# Mutational analysis of a minibinder against a phage protein

The target was a phage protein.

Target sequence: MTNLYDETVEILEIHDKTIADIEYIGSSETKINTNKALELMKKTNYHSGYGGQEIADNLMIKGNGFIMTRGEYDGSEWWDYMQTDPSLPQVERDVKSFKTNRGWDSLEGINGLEDTKND

Starting minibinder: SFEDMTIEELKETIKELKPIYHFVRAKAEEALQNGDYRAAAIYSGIARPLENILMKLLRVLREKEAQ

Here is the predicted structure of the unmutated complex.
Amino acid sequence: MTNLYDETVEILEIHDKTIADIEYIGSSETKINTNKALELMKKTNYHSGYGGQEIADNLMIKGNGFIMTRGEYDGSEWWDYMQTDPSLPQVERDVKSFKTNRGWDSLEGINGLEDTKND
Amino acid sequence: SFEDMTIEELKETIKELKPIYHFVRAKAEEALQNGDYRAAAIYSGIARPLENILMKLLRVLREKEAQ
């Protein structure tokens, strides 16, 4: 017996996300109020590994930098997690130049920023 | 059994397995970008069991922490 809310929290945590990162729950055709959808998910229990796909096959979750859709194979079903944007720094930095004089240099190397990596 | 592990052991195991899982997923994505579909299938086939293990560990950890 699998609880859909627990499954969602756990897959998000694997990818360093939380419920707070969710922006949309529904399908391509149907938008659900996020809080109401989360409460319904807490009450949704299903069997994975036995029989066909029980969770709506087009159910999706979208959030900050990800989309999750329902995956299914041979009686099992799960969230397929897809990153939709690269992980990018949030803090702006000042730079002096995009151009190097010698070639084959990075933005950080050109501007002396290599010692400021924080993630 | 994961249920016999302490909260500390669960956290340490999750911390060790997460980067391995992310590495294998990154290799699967790289293989797809390079058109190496056999390698992509192999890496994806490894990532799926790792994800299942991480999901189980996290479930047990959450249950213990709720007590």

All structures and binding outcomes were computed from models of the complex, not measured.

## 1. M55G/R62M

The binder mutations M55G/R62M were predicted to destabilize the complex relative to the starting baseline. On helix 2, M55 had rested against target E7, E10, I11 and I14, while R62 had formed salt bridges with target D6 and E10. No reliable binding mode emerged, plausibly because glycine removed a nonpolar side chain and methionine removed a charge.

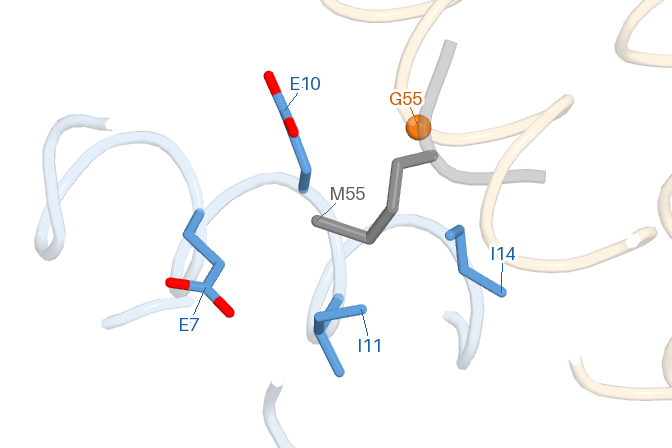
Binder M55G beside target E7, E10, I11 and I14, with the old side chain gray, the new residue orange and the target residues blue. In every panel, a dashed line is a polar contact in that particular model; some don't hold up in repeat predictions, and the text doesn't count them.

## 2. K18R/Y21I/R25K/R59Q

K18R/Y21I/R25K/R59Q was predicted to be deleterious. On binder helix 1, K18 had paired with target D16, and Y21 and R25 had hydrogen-bonded to target H15. On helix 2, R59 had paired with target E10. The variant could not be placed reliably, but isoleucine lacks tyrosine's hydroxyl and glutamine cannot form a salt bridge, so lost polar contacts may have contributed.

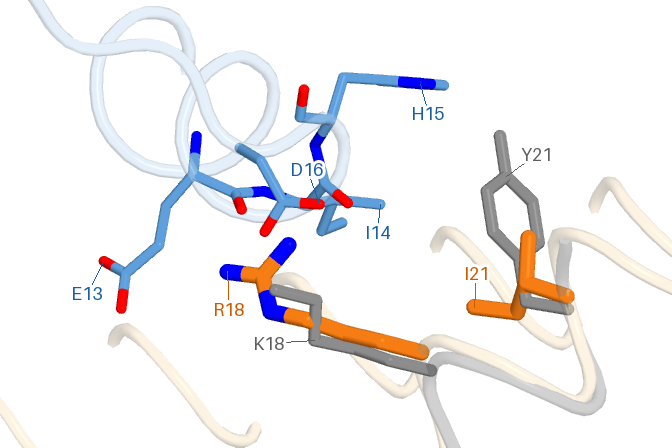
Binder K18R/Y21I, overlaid on the baseline pose, with target E13, I14, H15 and D16.

## 3. H22S/L54I

The predicted effect of H22S/L54I was destabilizing. Both original residues had contacted target I14, and binder H22 had also hydrogen-bonded to its backbone and touched target H15. The new contacts were uncertain. Serine may have been too small to cover this patch, or isoleucine's branching may have fitted poorly.

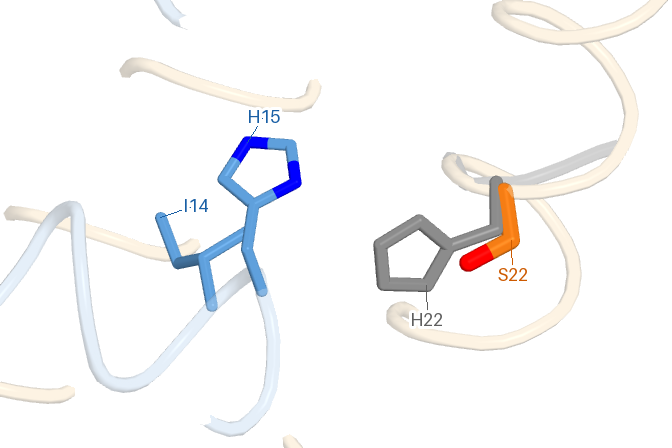
Binder H22S, overlaid on the baseline pose, with target I14 and H15.

## 4. K18L/Y21F

K18L/Y21F was predicted to destabilize the complex, and its binding geometry was unresolved. Leucine could not reproduce the salt bridge from binder K18 to target D16, or its hydrogen bond to the target E13 backbone. Phenylalanine lacked the hydroxyl with which binder Y21 could bond to target H15. Nonpolar bulk alone thus appeared insufficient at one or both positions.

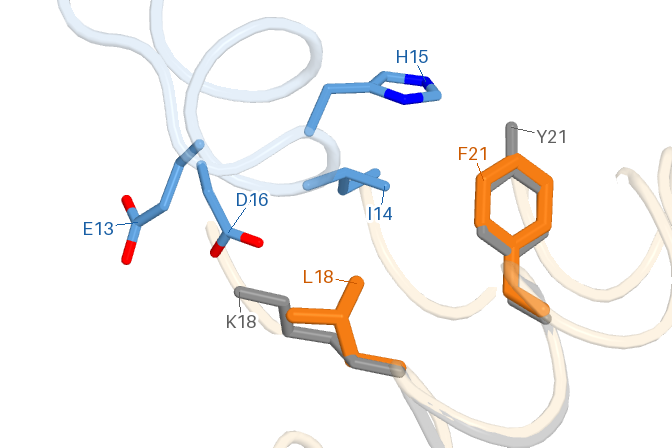
Binder K18L/Y21F, superposed on the baseline pose, near target E13, I14, H15 and D16.

## 5. Y21E/L58Q

For Y21E/L58Q, the prediction was deleterious. Binder Y21 had lain against target I14 and H15, and binder L58 against target E10, E13 and I14. The model gave no dependable arrangement, but both replacements were more polar and probably made poorer partners for the hydrophobic target I14.

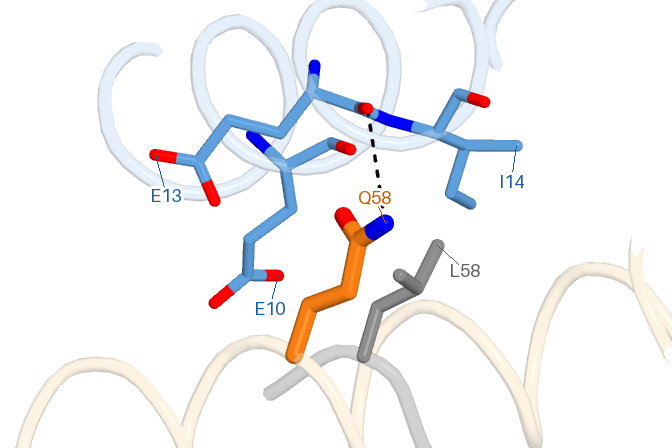
Binder L58Q with target E10, E13 and I14.

## 6. K18E/L58M

K18E/L58M was predicted to be deleterious. The charge reversal put an acid where binder K18 had paired with target D16, suggesting repulsion. The variant's placement was uncertain, however, and the more flexible methionine at binder position 58 may also have mattered.

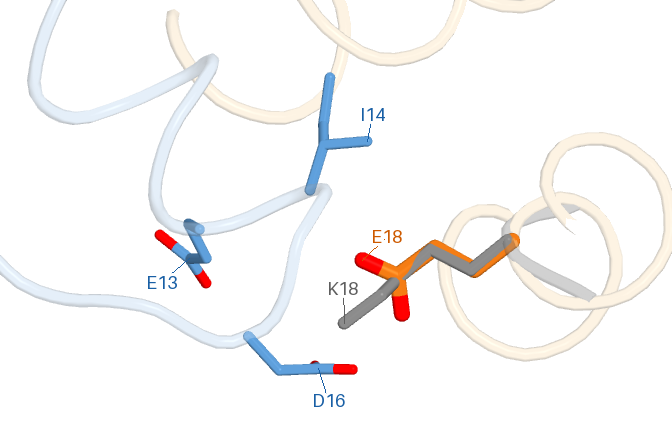
Binder K18E, overlaid on the baseline pose, with target E13, I14 and D16.

## 7. E8A/L58I

E8A/L58I was predicted to stabilize the complex and became the baseline. Binder position 8 had no persistent target contact before or after, and I58 retained leucine's contacts with target E10, E13 and I14. Binder R62 lost its salt bridge to target E10, so the contacts did not explain the gain. Isoleucine's shape or alanine's helix preference could have contributed.

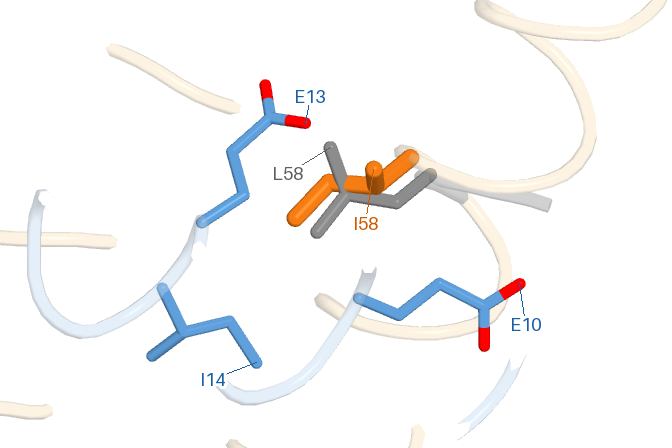
Binder L58I with target E10, E13 and I14.

## 8. E12Q/H22F/A28K/E63Q

E12Q/H22F/A28K/E63Q was predicted to be beneficial, and all four mutations were carried forward. Of these binder positions, only 22 consistently touched the target. Phenylalanine stayed against target I14 and H15 but gave up histidine's hydrogen bond to the I14 backbone, to which binder K18 switched from the target E13 backbone. Target H15 lost its packing with binder Y21 and its hydrogen bond with binder R25.

A more hydrophobic ring may have suited this patch. The other mutations also made the binder more positive, which could have favored the acidic target surface, so the gain could not be assigned to one change.

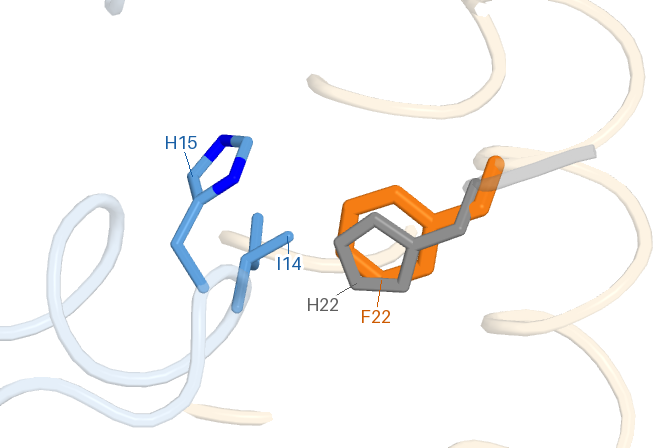
Binder H22F with target I14 and H15.

## 9. E51L/R59H

E51L/R59H was predicted to destabilize the complex strongly. Binder E51 had contacted target I11, and binder R59 had formed a salt bridge with target E10. No trustworthy pose was obtained. Histidine, shorter and mostly uncharged, was unlikely to preserve that bridge, although the effect of leucine was not separable.

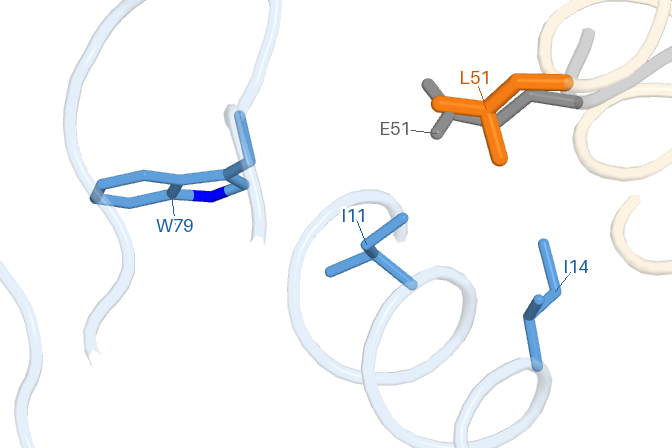
Binder E51L with target I11, I14 and W79.

## 10. I20L/A26G/S44K/I58L

A strongly deleterious effect was predicted for I20L/A26G/S44K/I58L, and the binding mode was unresolved. Among the replaced binder residues, only I58 had made steady contact, with target E10, E13 and I14. Leucine had reached the same residues earlier, so contacts did not account for so large a loss. Glycine may have weakened binder helix 1.

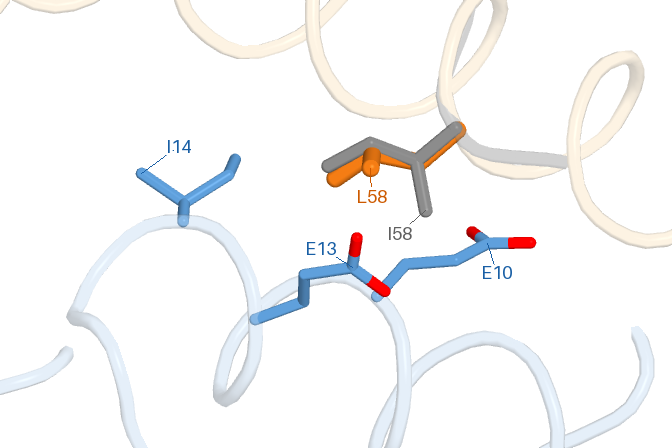
Binder I58L, superposed on the baseline pose, near target E10, E13 and I14.

## 11. F22V/R48L/E51K/I58A

F22V/R48L/E51K/I58A was predicted to be highly deleterious. Valine and alanine shortened binder side chains that had covered target I14. R48L replaced the binder arginine lying against target W78, and E51K reversed a charge beside target I11. Reduced surface coverage was a plausible cause, but the new interface could not be modelled with confidence.

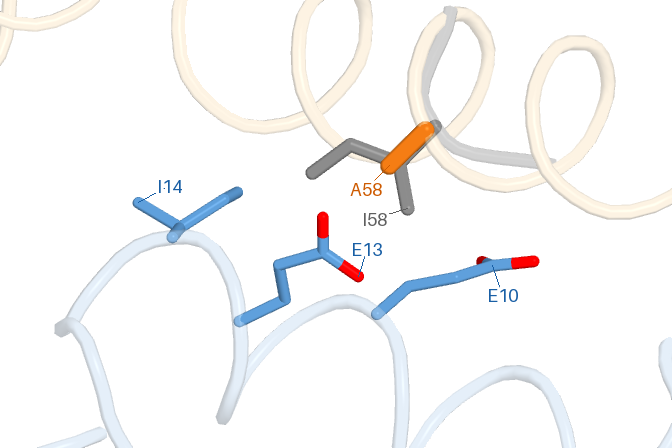
Binder I58A, overlaid on the baseline pose, with target E10, E13 and I14.

## 12. K27Q/S44K

K27Q/S44K was predicted to destabilize the complex. Neither binder position, on helices 1 and 2 respectively, held a lasting target contact before or after mutation, leaving the result unexplained.

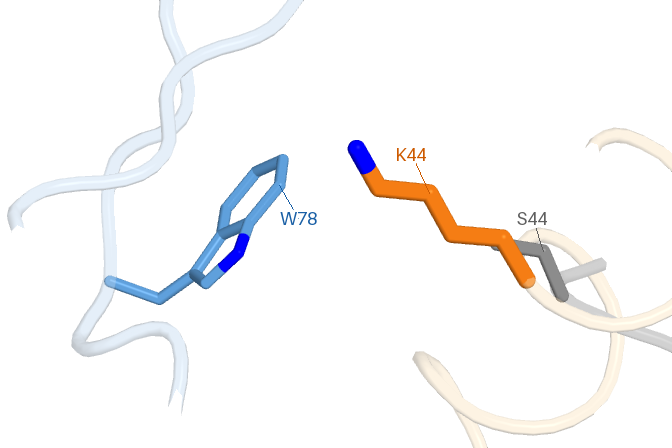
Binder S44K with target W78.

## 13. K18N/R25W/M55H/I58H

Marked destabilization was predicted for K18N/R25W/M55H/I58H. The variant replaced binder K18, the partner of target D16, and binder R25, which had hydrogen-bonded to the target Y81 backbone. It also put polar rings where binder M55 and I58 had covered target I11 and I14, respectively. No reliable pose emerged, and both polar pairing and hydrophobic fit may have suffered.

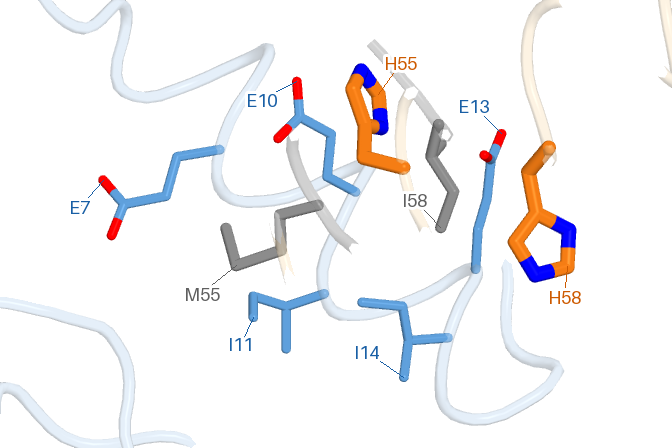
Binder M55H/I58H with target E7, E10, I11, E13 and I14.

## 14. K27R/I58L

K27R/I58L was predicted to be deleterious. Binder position 27 still made no consistent contact, while L58 met target E10, E13 and I14 as isoleucine had. The loss came even though binder R62 regained salt bridges with target D6 and E10. Together with variant 7, this suggested a shape preference for isoleucine at position 58.

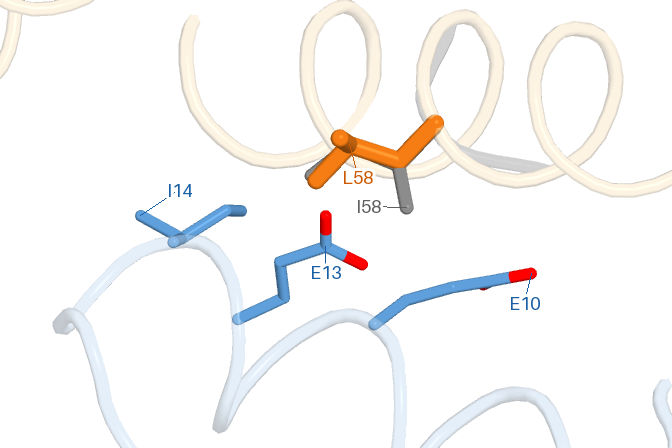
Binder I58L with target E10, E13 and I14.

## 15. R25Y/R48K/E51I/R59K

R25Y/R48K/E51I/R59K was predicted to destabilize the complex severely. The binder arginines had engaged target H15 and Y81 (R25), W78 (R48) and E10 (R59), and binder E51 had touched target I11. The replacements could not be positioned reliably. Lysine preserves charge but lacks arginine's flat guanidinium group, which may have mattered, as may the changes at positions 25 and 51.

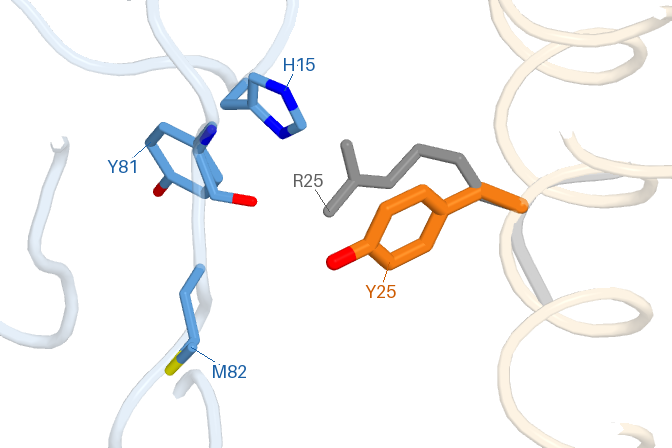
Binder R25Y, overlaid on the baseline pose, with target H15, Y81 and M82.

## 16. Q12K/I58L

The predicted effect of Q12K/I58L was deleterious. Binder position 12 had no stable contact in either form, and L58 touched target E13 and I14 but no longer E10. Binder R62 recovered its salt bridge with target E10 while losing contact with target V9. This again pointed toward isoleucine at position 58, without isolating it.

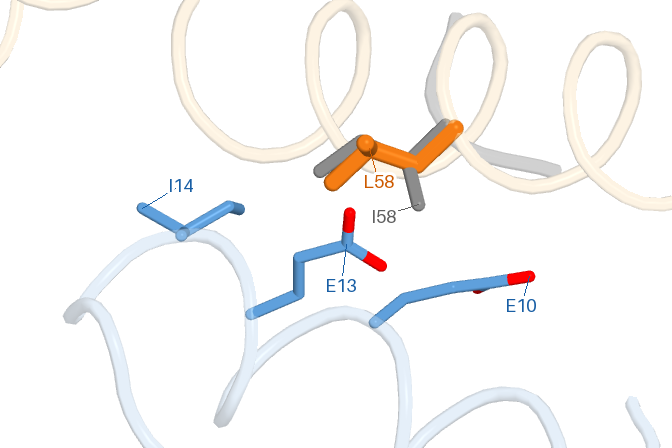
Binder I58L beside target E10, E13 and I14.

## 17. I53T/L61R

I53T/L61R was predicted to stabilize the complex and became the baseline. Neither original residue on binder helix 2 had steadily contacted the target, nor did T53, but R61 formed a salt bridge with target E13. Extending the interface to this acid was a likely explanation, although R61 was not tested alone.

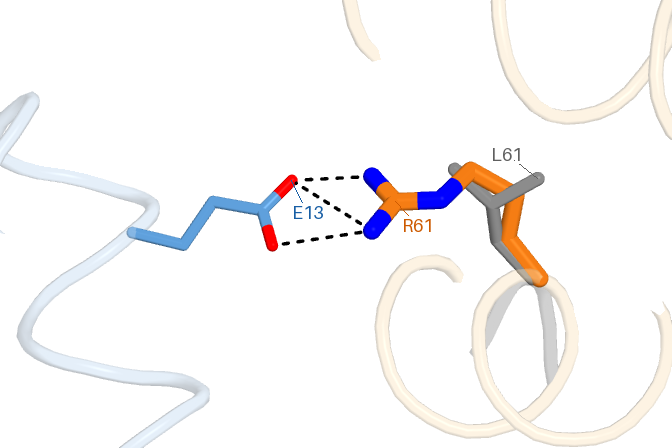
Binder L61R with target E13.

## Final design and interface preferences

Variant 17 was the best overall, carrying E8A/E12Q/H22F/A28K/I53T/L58I/L61R/E63Q. It was predicted to form a far more stable complex than the starting design, with a confidently modelled interface.

Final sequence: SFEDMTIAELKQTIKELKPIYFFVRAKKEEALQNGDYRAAAIYSGIARPLENTLMKLIRVRRQKEAQ

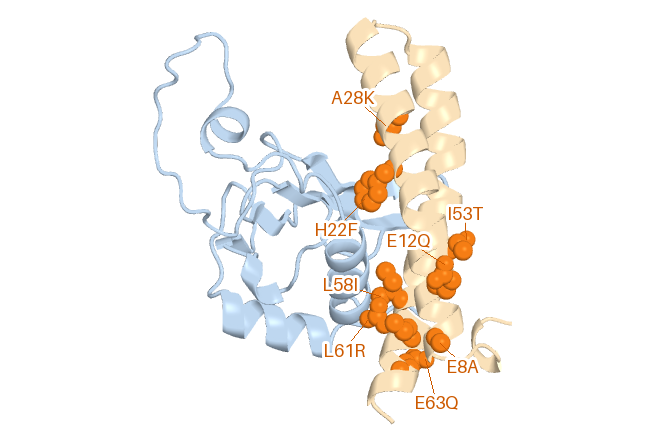
The final complex, with the target pale blue, the binder pale orange and side chains differing from the start shown as orange spheres.

The predictions favored hydrophobic coverage of the target helix spanning E7 to H15. Aromatic binder Y21 and F22 joined L54 around target I14, binder M55 covered target E7, E10 and I11, and binder I58 lay against target E10 and E13. Variants with isoleucine at position 58 consistently outperformed their leucine counterparts, though always alongside other mutations.

Around this center, the models favored long, basic side chains: binder K18, R59 and R61 paired with target D16, E10 and E13, respectively. Binder R25 reached target H15 and the Y81 backbone, while binder R48, E51 and R62 rested against target W78, I11 and V9. Salt bridges from binder R62 appeared dispensable.

The predictions disfavored variants that shrank binder residues 22, 55 or 58, put polar residues at 55 or 58, or replaced K18, Y21, R25, R48, E51 or R59. Because every variant combined mutations, these preferences applied more firmly to the combinations than to any single position.